The target is flavodoxin from Eubacteriales.

Target sequence: MTRNLILFYSQTGNTRHIAELICKQTGGILCEIKPEIPYKSLYLGGGTRVKQERRDGVHPAILPVQADVEDYDTIFLGTPNWGNGIAHPLMTFLDKHSLAGKVIYPFCTHGGGGLAHVASDIKKYCPDAEIGASFDTYGDGGSRAEKDVAAWLGHLCNHQYKFEN

Starting nanobody, numbered sequentially along its chain: QVQLQESGGGLVQAGGSLRLSCAASGNLSSFPIMGWYRQAPGKEREFVAGIRSSGFTFYADSVKGRFTISRDNAKNTVYLQMNSLKPEDTAVYYCAVTERGSLRRASGYKYWGQGTQVTVSS

Structure prediction before any mutation:
């Protein structure tokens, strides 16, 4: 396996948990996207901010990313489902960084909305990247999370390298 | 060790076509991407086209719709079909392989071919 980057935003820790499982099973490098101004919980004003950002087309400022994406062929790209799409801090990252030529494996955590438009949002931001098979799970994936991630990663291995040797 | 050898360059009139080839030898198992760069006199090398081992292709905006990258696994060869050539396409074309997914920085490439000259006359 070539080097892989596990790049994600997590509001409640659910997406971070899945990222950590991917790290455990692939040896990839964890890289969390962090907004400059953290969101409060959705009950304490975070939801209002998310709605305002969506209405106004605002992509929030993020802290510098600690990894150089140029160094990685394979990106696991993780987000919670926000309004059936990707989280706004991830939008800011994708505005600033080209992932052209890379393979991206989306992963999404949600409260019942599923993958929704997460994969297609990523393709719109990254038209020159190959979008691979996506993973989604409810919450933090529960007691089955590790097994479900392993099954997904096993499926991906068959498509990792196609050039003749 | 990987060795790359380009061929197919030459002189062509604007509107014409050329097909470049890049024959690869050696152990390619660690290099998921093959691509083409070009360098015009006095300019930096720039990305032209790339193909992943999966078959996924991607192109610089300046060549989309005119150039097609492809590969022949049996011959271990990558091709660049260049149609509707313009004088601005005049450059030395280089084949390269990388273990990285971004082709925008030439410094990330491990192996390069010697280059083949393409000259498009008006």

Every structure here is predicted, and every binding outcome is computed from those structures rather than measured.

## Design 1

Problem: Does Phe56Ala disrupt the binder's association with the target?

Solution: Yes, predicted association is severely disrupted. In CDR2, Phe56 lies against the target's Asp128, Ala129 and Glu130. Alanine probably leaves too little side chain to cover this loop, and no reliable pose emerges. The starting nanobody remains the parent sequence, the best so far and the basis for further mutations.

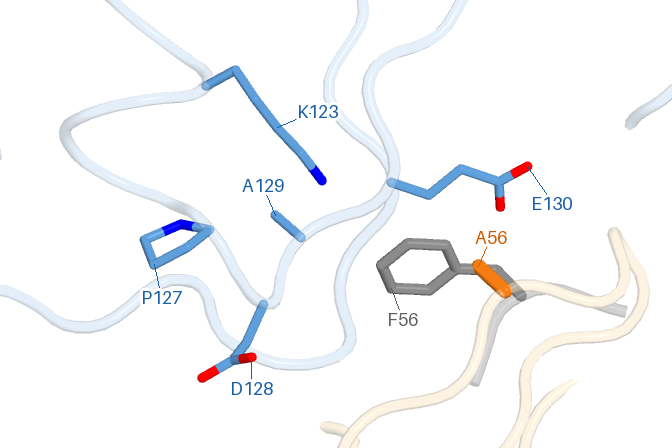
Phe56Ala beside target Asp128, Ala129 and Glu130, with the old side chain gray, the new one orange and target residues blue. Throughout, dashed lines are the polar contacts of just the one model drawn; the text follows the consensus of the predictions, so the two can differ.

## Design 2

Problem: If we swap in Arg100Gly, does the binder hold onto the target any differently?

Solution: Yes, it is predicted to hold on better. Either residue at this CDR3 position only grazes target Asp73, but binder Gly101 now hydrogen-bonds to Asp73 through its backbone, and binder Ile33 packs against the same aspartate. Glycine's flexibility may let the loop settle closer. This becomes the parent sequence.

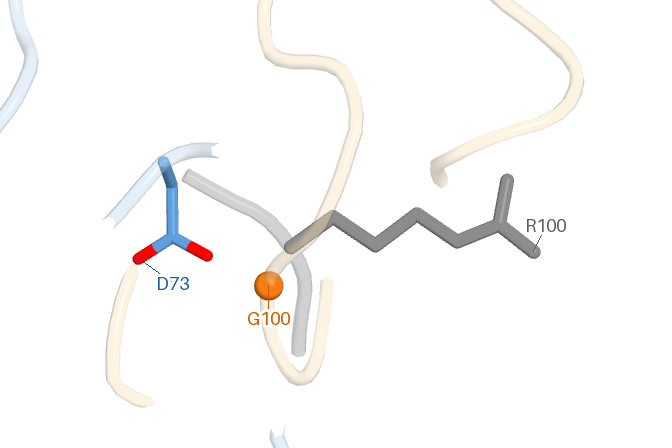
Arg100Gly beside target Asp73.

## Design 3

Problem: Is Ser29Leu + Ser53Gln + Phe56Tyr affinity-enhancing, affinity-reducing or neutral?

Solution: Strongly affinity-reducing, by prediction. Neither serine has a steady target contact in the parent sequence, while Phe56 touches target Gly101 and the Asp128 loop. Tyrosine's added hydroxyl may fit poorly there, though its effect is not isolated. The mutations are dropped.

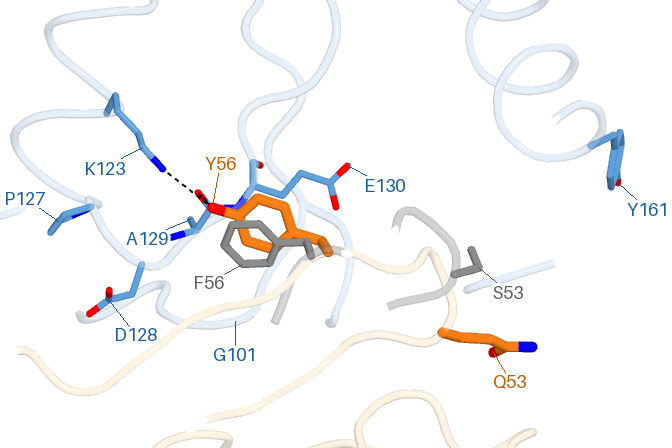
Phe56Tyr and Ser53Gln with target Gly101, Asp128, Glu130 and Tyr161.

## Design 4

Problem: Does Ser29Ala + Phe56Leu + Leu103Glu give the target a stronger partner than the parent sequence?

Solution: No, a far weaker one is predicted. Besides losing the Phe56 ring, the binder gains a charge where Leu103, in CDR3, rests against target Asp73, Gly101 and Lys102. Either change could spoil the packing, whereas Ser29 has no lasting contact to lose. The parent sequence stays.

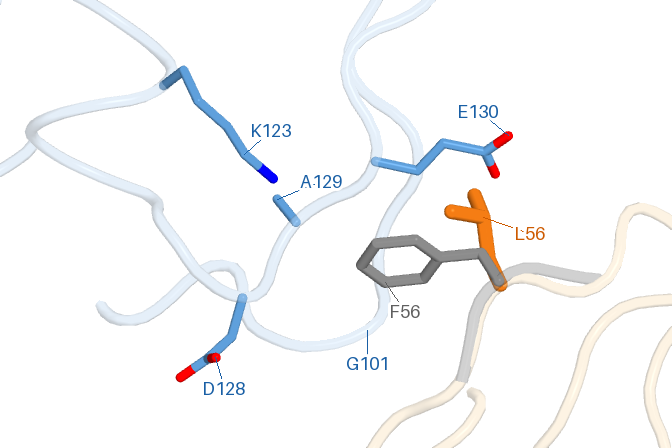
Phe56Leu beside target Gly101, Asp128, Ala129 and Glu130.

## Design 5

Problem: Does Ile33Arg + Phe56Ile + Thr98Ser show enhanced affinity over the parent sequence?

Solution: No, computed affinity is greatly diminished. Ile33, in CDR1, touches target Asp73, while Thr98 makes no steady contact. Arginine could in principle pair with that aspartate, but any benefit may be outweighed by trading the flat Phe56 ring for a branched chain. None is kept.

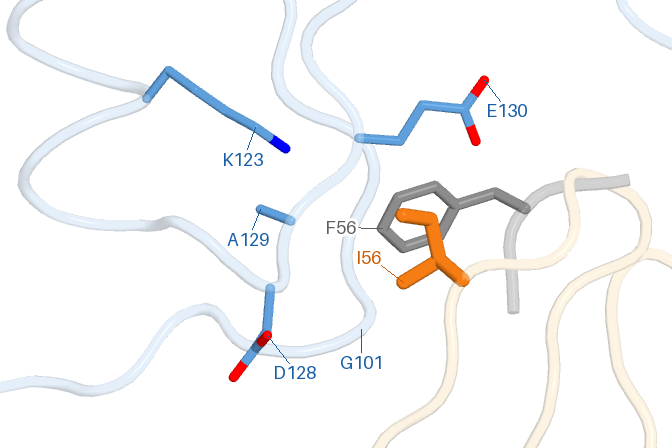
Phe56Ile beside target Gly101, Asp128, Ala129 and Glu130.

## Design 6

Problem: Is the interaction with the target likely to be reinforced by Leu103Asp?

Solution: No, it is expected to be badly undermined. Leucine's contact with target Asp73, Gly101 and Lys102 gives way to an uncertain pose. Despite the nearby lysine, a short carboxylate probably packs poorly and repels Asp73. Leucine stays.

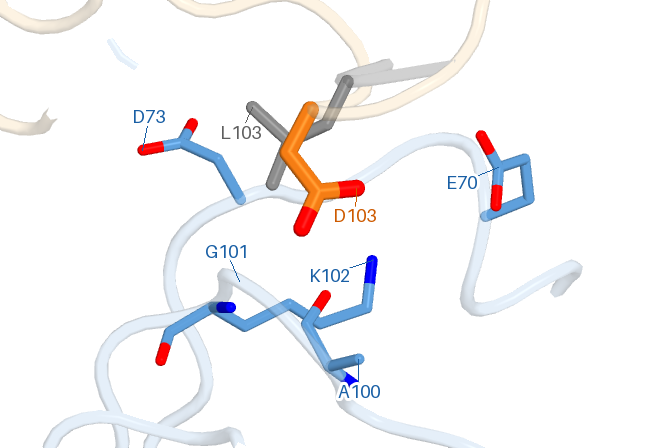
Leu103Asp beside target Asp73, Gly101 and Lys102.

## Design 7

Problem: Does Phe56Ser + Gly101Ala + Ser102Thr disrupt association with the target?

Solution: Yes, modelled association is severely disrupted. In the parent sequence, Gly101 hydrogen-bonds to target Asp73, and Ser102 to target Glu70 and Asp71. Extra methyl groups might crowd these bonds, although losing Phe56 could suffice. The design is set aside.

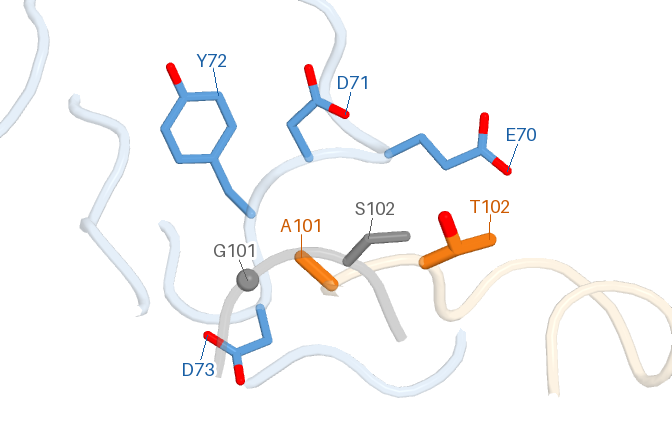
Gly101Ala and Ser102Thr beside target Glu70, Asp71 and Asp73.

## Design 8

Problem: With Phe56His + Phe58Leu + Gly101Met, does the binder hold on any differently?

Solution: Yes, it is predicted to lose much of its hold. CDR2 gives up both Phe56 and Phe58, which lean on target Gly101, while methionine adds bulk where the CDR3 backbone meets target Asp73. Any of these could contribute, and none is retained.

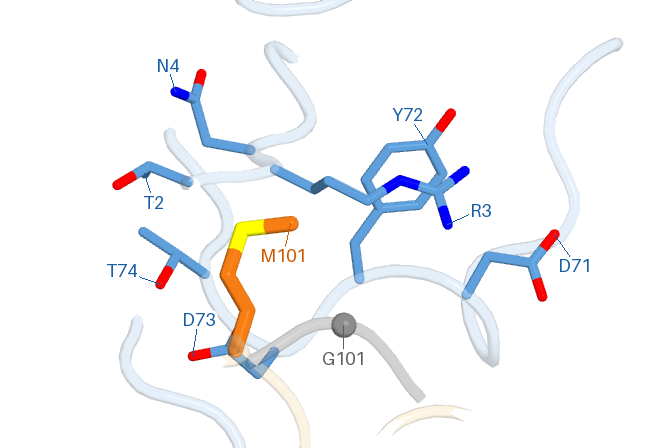
Gly101Met beside target Asp71, Tyr72 and Asp73.

## Design 9

Problem: How would you classify Ser54His + Gly55Phe + Phe56Leu: affinity-enhancing, affinity-reducing or neutral?

Solution: Sharply affinity-reducing in the prediction. Ser54 hydrogen-bonds to target Glu130, next to the Phe56 packing site. Gly55 has no steady contact but may help CDR2 turn. Replacing all three plausibly spoils the loop's fit, and the parent sequence stands.

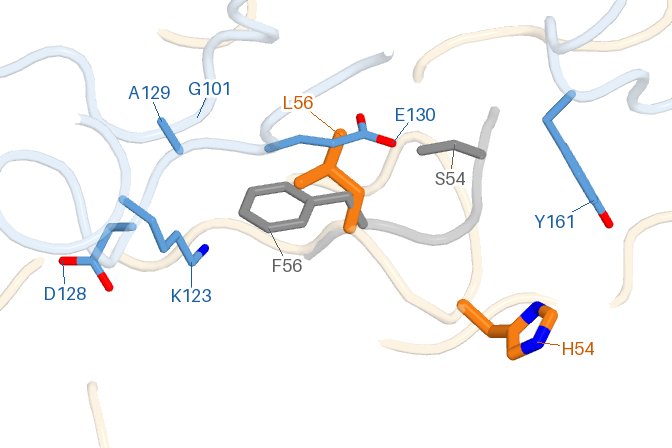
Phe56Leu and Ser54His with target Asp128, Ala129, Glu130 and Tyr161.

## Design 10

Problem: Could you check whether Ser29Tyr + Gly101Ser + Ser102His gives the target a stronger partner?

Solution: It gives a much weaker predicted partner. Phe56 is intact and Ser29 has no regular contact, so suspicion falls on CDR3, where larger side chains may disturb the hydrogen bonds to target Glu70, Asp71 and Asp73. The mutations are discarded.

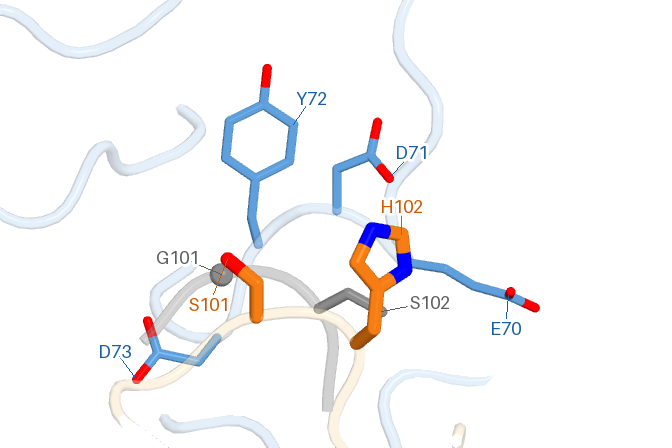
Ser102His and Gly101Ser beside target Glu70, Asp71 and Asp73.

## Design 11

Problem: Does Phe56Met show enhanced affinity over the parent sequence?

Solution: No, predicted affinity is greatly diminished. Methionine is hydrophobic and sizeable, yet yields no dependable pose. The surface formed by target Gly101 and Asp128 to Glu130 seems to prefer a rigid, flat ring to a flexible chain. Phe56 stays.

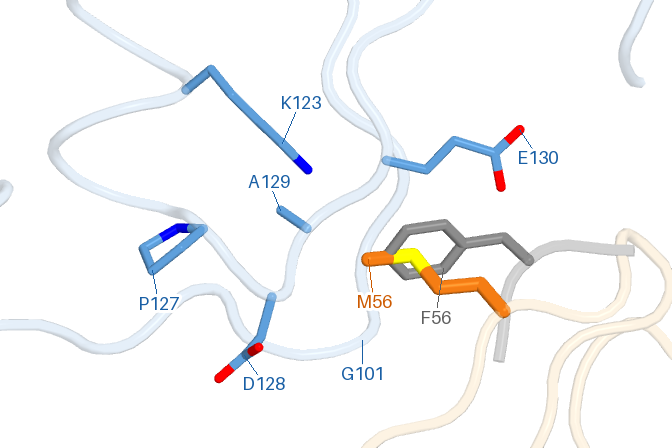
Phe56Met beside target Gly101, Asp128, Ala129 and Glu130.

## Design 12

Problem: Is the interaction likely to be reinforced by Ser53Asn + Leu103Ile?

Solution: Yes, reinforcement is predicted. Asn53 brushes target Gln160, where serine has no steady partner, and Ile103 keeps leucine's contacts with target Asp73, Gly101 and Lys102. Isoleucine's branching may fit more snugly, but the contacts do not clearly explain the gain. Both mutations enter the parent sequence.

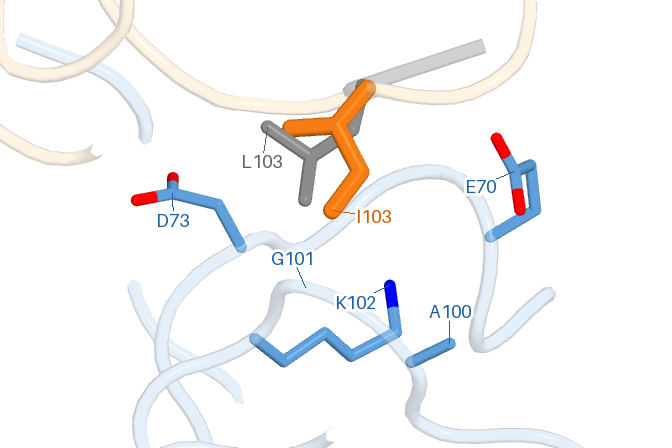
Leu103Ile beside target Asp73, Gly101 and Lys102.

## Design 13

Problem: Does Arg104Asn disrupt association with the target?

Solution: Yes, predicted association is heavily disrupted. Arg104, in CDR3, lies against target Glu70 and hydrogen-bonds to it through the binder backbone. In this parent sequence, the shorter, neutral asparagine apparently cannot make up for that contact. The parent sequence is unchanged.

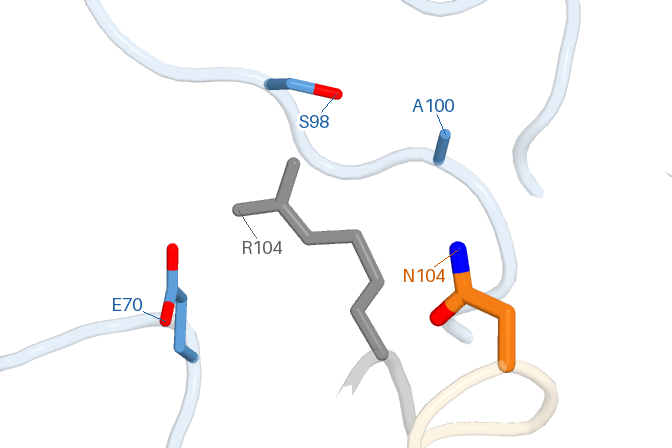
Arg104Asn beside target Glu70, Ser98 and Ala100.

## Design 14

Problem: If we swap in Gly101Lys + Arg105Lys, does the binder hold on any differently?

Solution: Yes, its modelled hold is far weaker. The pose shifts: Lys101 rests on target Asp71 in place of glycine's bonds to Asp73, and Lys105 pairs with target Glu70 in place of arginine's salt bridges to Asp68 and Asp71. Binder Ser102 and Arg104 rearrange their contacts, and Ile33 loses its packing. Positive charge alone seems insufficient for this acidic patch, and neither mutation is kept.

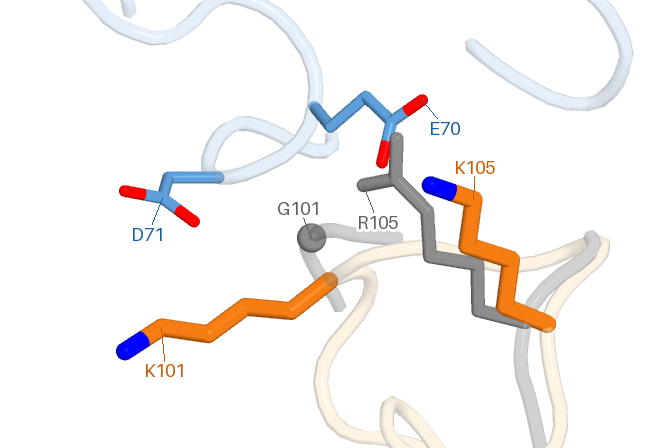
Gly101Lys and Arg105Lys beside target Glu70 and Asp71.

## Design 15

Problem: Is Phe56Arg + Arg104Gly affinity-enhancing, affinity-reducing or neutral?

Solution: Strongly affinity-reducing, as computed. The binder loses both the ring covering target Asp128 to Glu130 and the side chain lying on target Glu70. Arginine complements the first site's charge but probably not its shape, although the two effects cannot be separated. Both mutations are dropped.

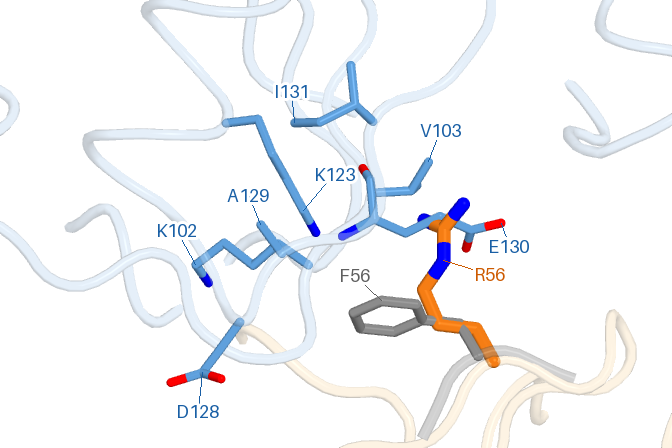
Phe56Arg beside target Asp128, Ala129 and Glu130.

## Design 16

Problem: Does Ser29Gln + Gly101Ser + Arg105Leu give the target a stronger partner?

Solution: No, a far weaker one is expected. Leucine cannot reproduce Arg105's salt bridges to target Asp68 and Asp71, and serine may hinder the backbone's approach to target Asp73. Ser29 again has no steady contact to lose. The parent sequence stays.

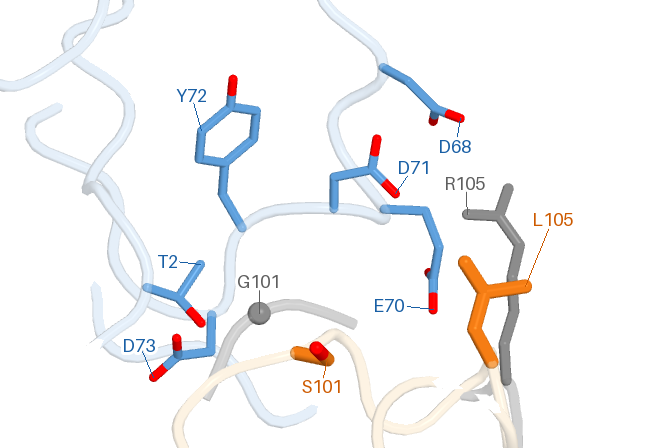
Gly101Ser and Arg105Leu beside target Asp68, Asp71 and Asp73.

## Design 17

Problem: Does Pro32Leu + Met34Val + Arg104Asn show enhanced affinity over the parent sequence?

Solution: Yes, predicted affinity is greatly enhanced. In CDR1, Leu32 reaches target Thr2 and Asp73, contacts that proline lacks, while position 34 still has no steady partner. Asn104 leaves target Glu70 and hydrogen-bonds to target Lys102 and the Ala100 backbone. Binder Ser102 trades a bond to target Glu70 for one to Asp71. There are apparent costs: binder Ile33 and Arg52 lose target Asp73, and binder Asp61 nears the like-charged target Asp128.

Since Arg104Asn alone fares badly, its value seems to depend on the CDR1 mutations, perhaps through a reseating of the loops. All three enter the parent sequence.

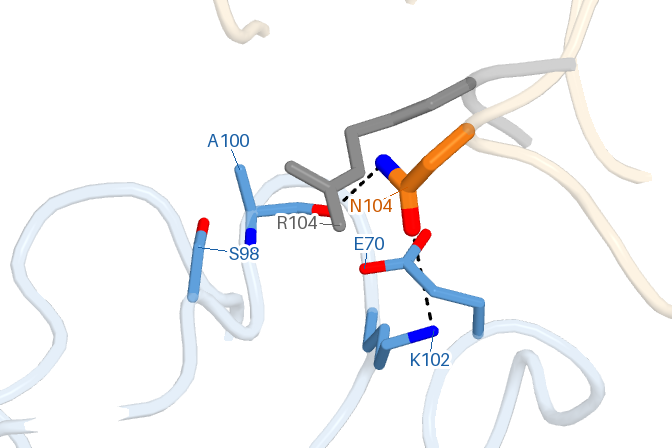
Arg104Asn beside target Glu70, Ala100 and Lys102.

## Design 18

Problem: Is the interaction likely to be reinforced by Ser29Asn + Arg52Asn + Asn104Met?

Solution: No, it is predicted to be severely undermined. Ser29 only skims target Asn165, but Arg52, in CDR2, forms a salt bridge to target Glu130, bonds to the target's Gly101 backbone and touches its Val103. Asparagine lacks that reach and charge, and methionine lacks Asn104's hydrogen-bonding amide. Either loss could explain the result, and the parent sequence stands.

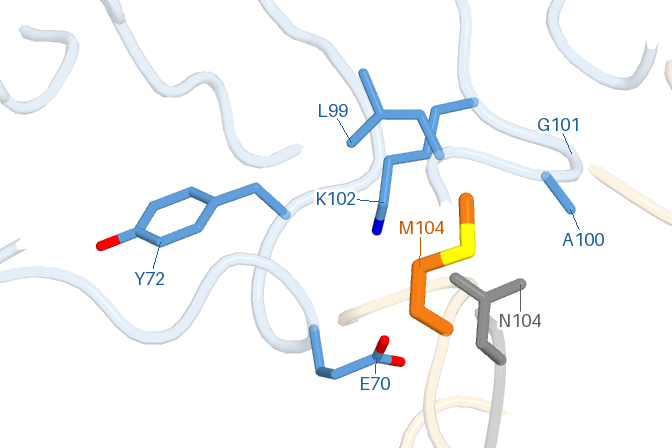
Asn104Met beside target Ala100, Gly101 and Lys102.

## What the predictions favor

The best design overall is Design 17, carrying Pro32Leu + Met34Val + Ser53Asn + Arg100Gly + Leu103Ile + Arg104Asn. Its interface is confidently modelled, and its predicted binding is far better than the starting nanobody's.

Final sequence: QVQLQESGGGLVQAGGSLRLSCAASGNLSSFLIVGWYRQAPGKEREFVAGIRNSGFTFYADSVKGRFTISRDNAKNTVYLQMNSLKPEDTAVYYCAVTEGGSINRASGYKYWGQGTQVTVSS

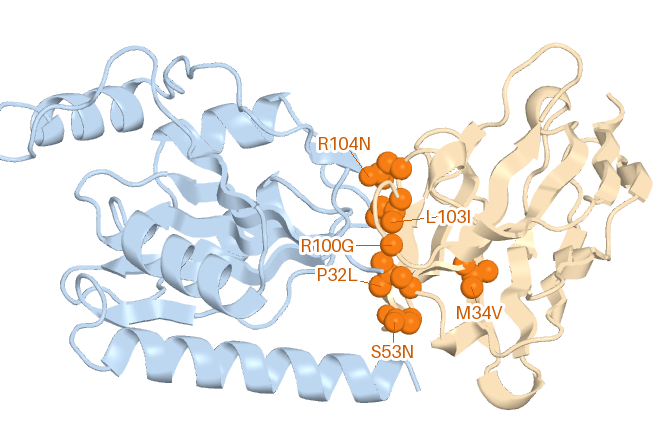
The final complex, with the target pale blue, the binder pale orange and side chains that differ from the start as orange spheres.

In CDR2, the predictions favor phenylalanine at 56 over the target's Asp128 loop, with Arg52 and Ser54 engaging target Glu130. Binder Phe58 adds packing, and framework Lys64 pairs with target Asp128.

In CDR3, they favor glycines at 100 and 101, letting the backbone meet target Asp73, then a small hydrogen-bonding serine at 102, a branched hydrophobe at 103, and arginine at 105 for target Asp68 and Asp71. Hydrophobic Leu32, Val34 and polar Asn104 are favored as a set.

They argue against replacing binder Phe56, placing an acid at 103, or introducing Asn104 alone. Enlarging binder Gly101 or replacing Arg52 or Arg105 also looks unfavorable, though that evidence comes only from combined mutations.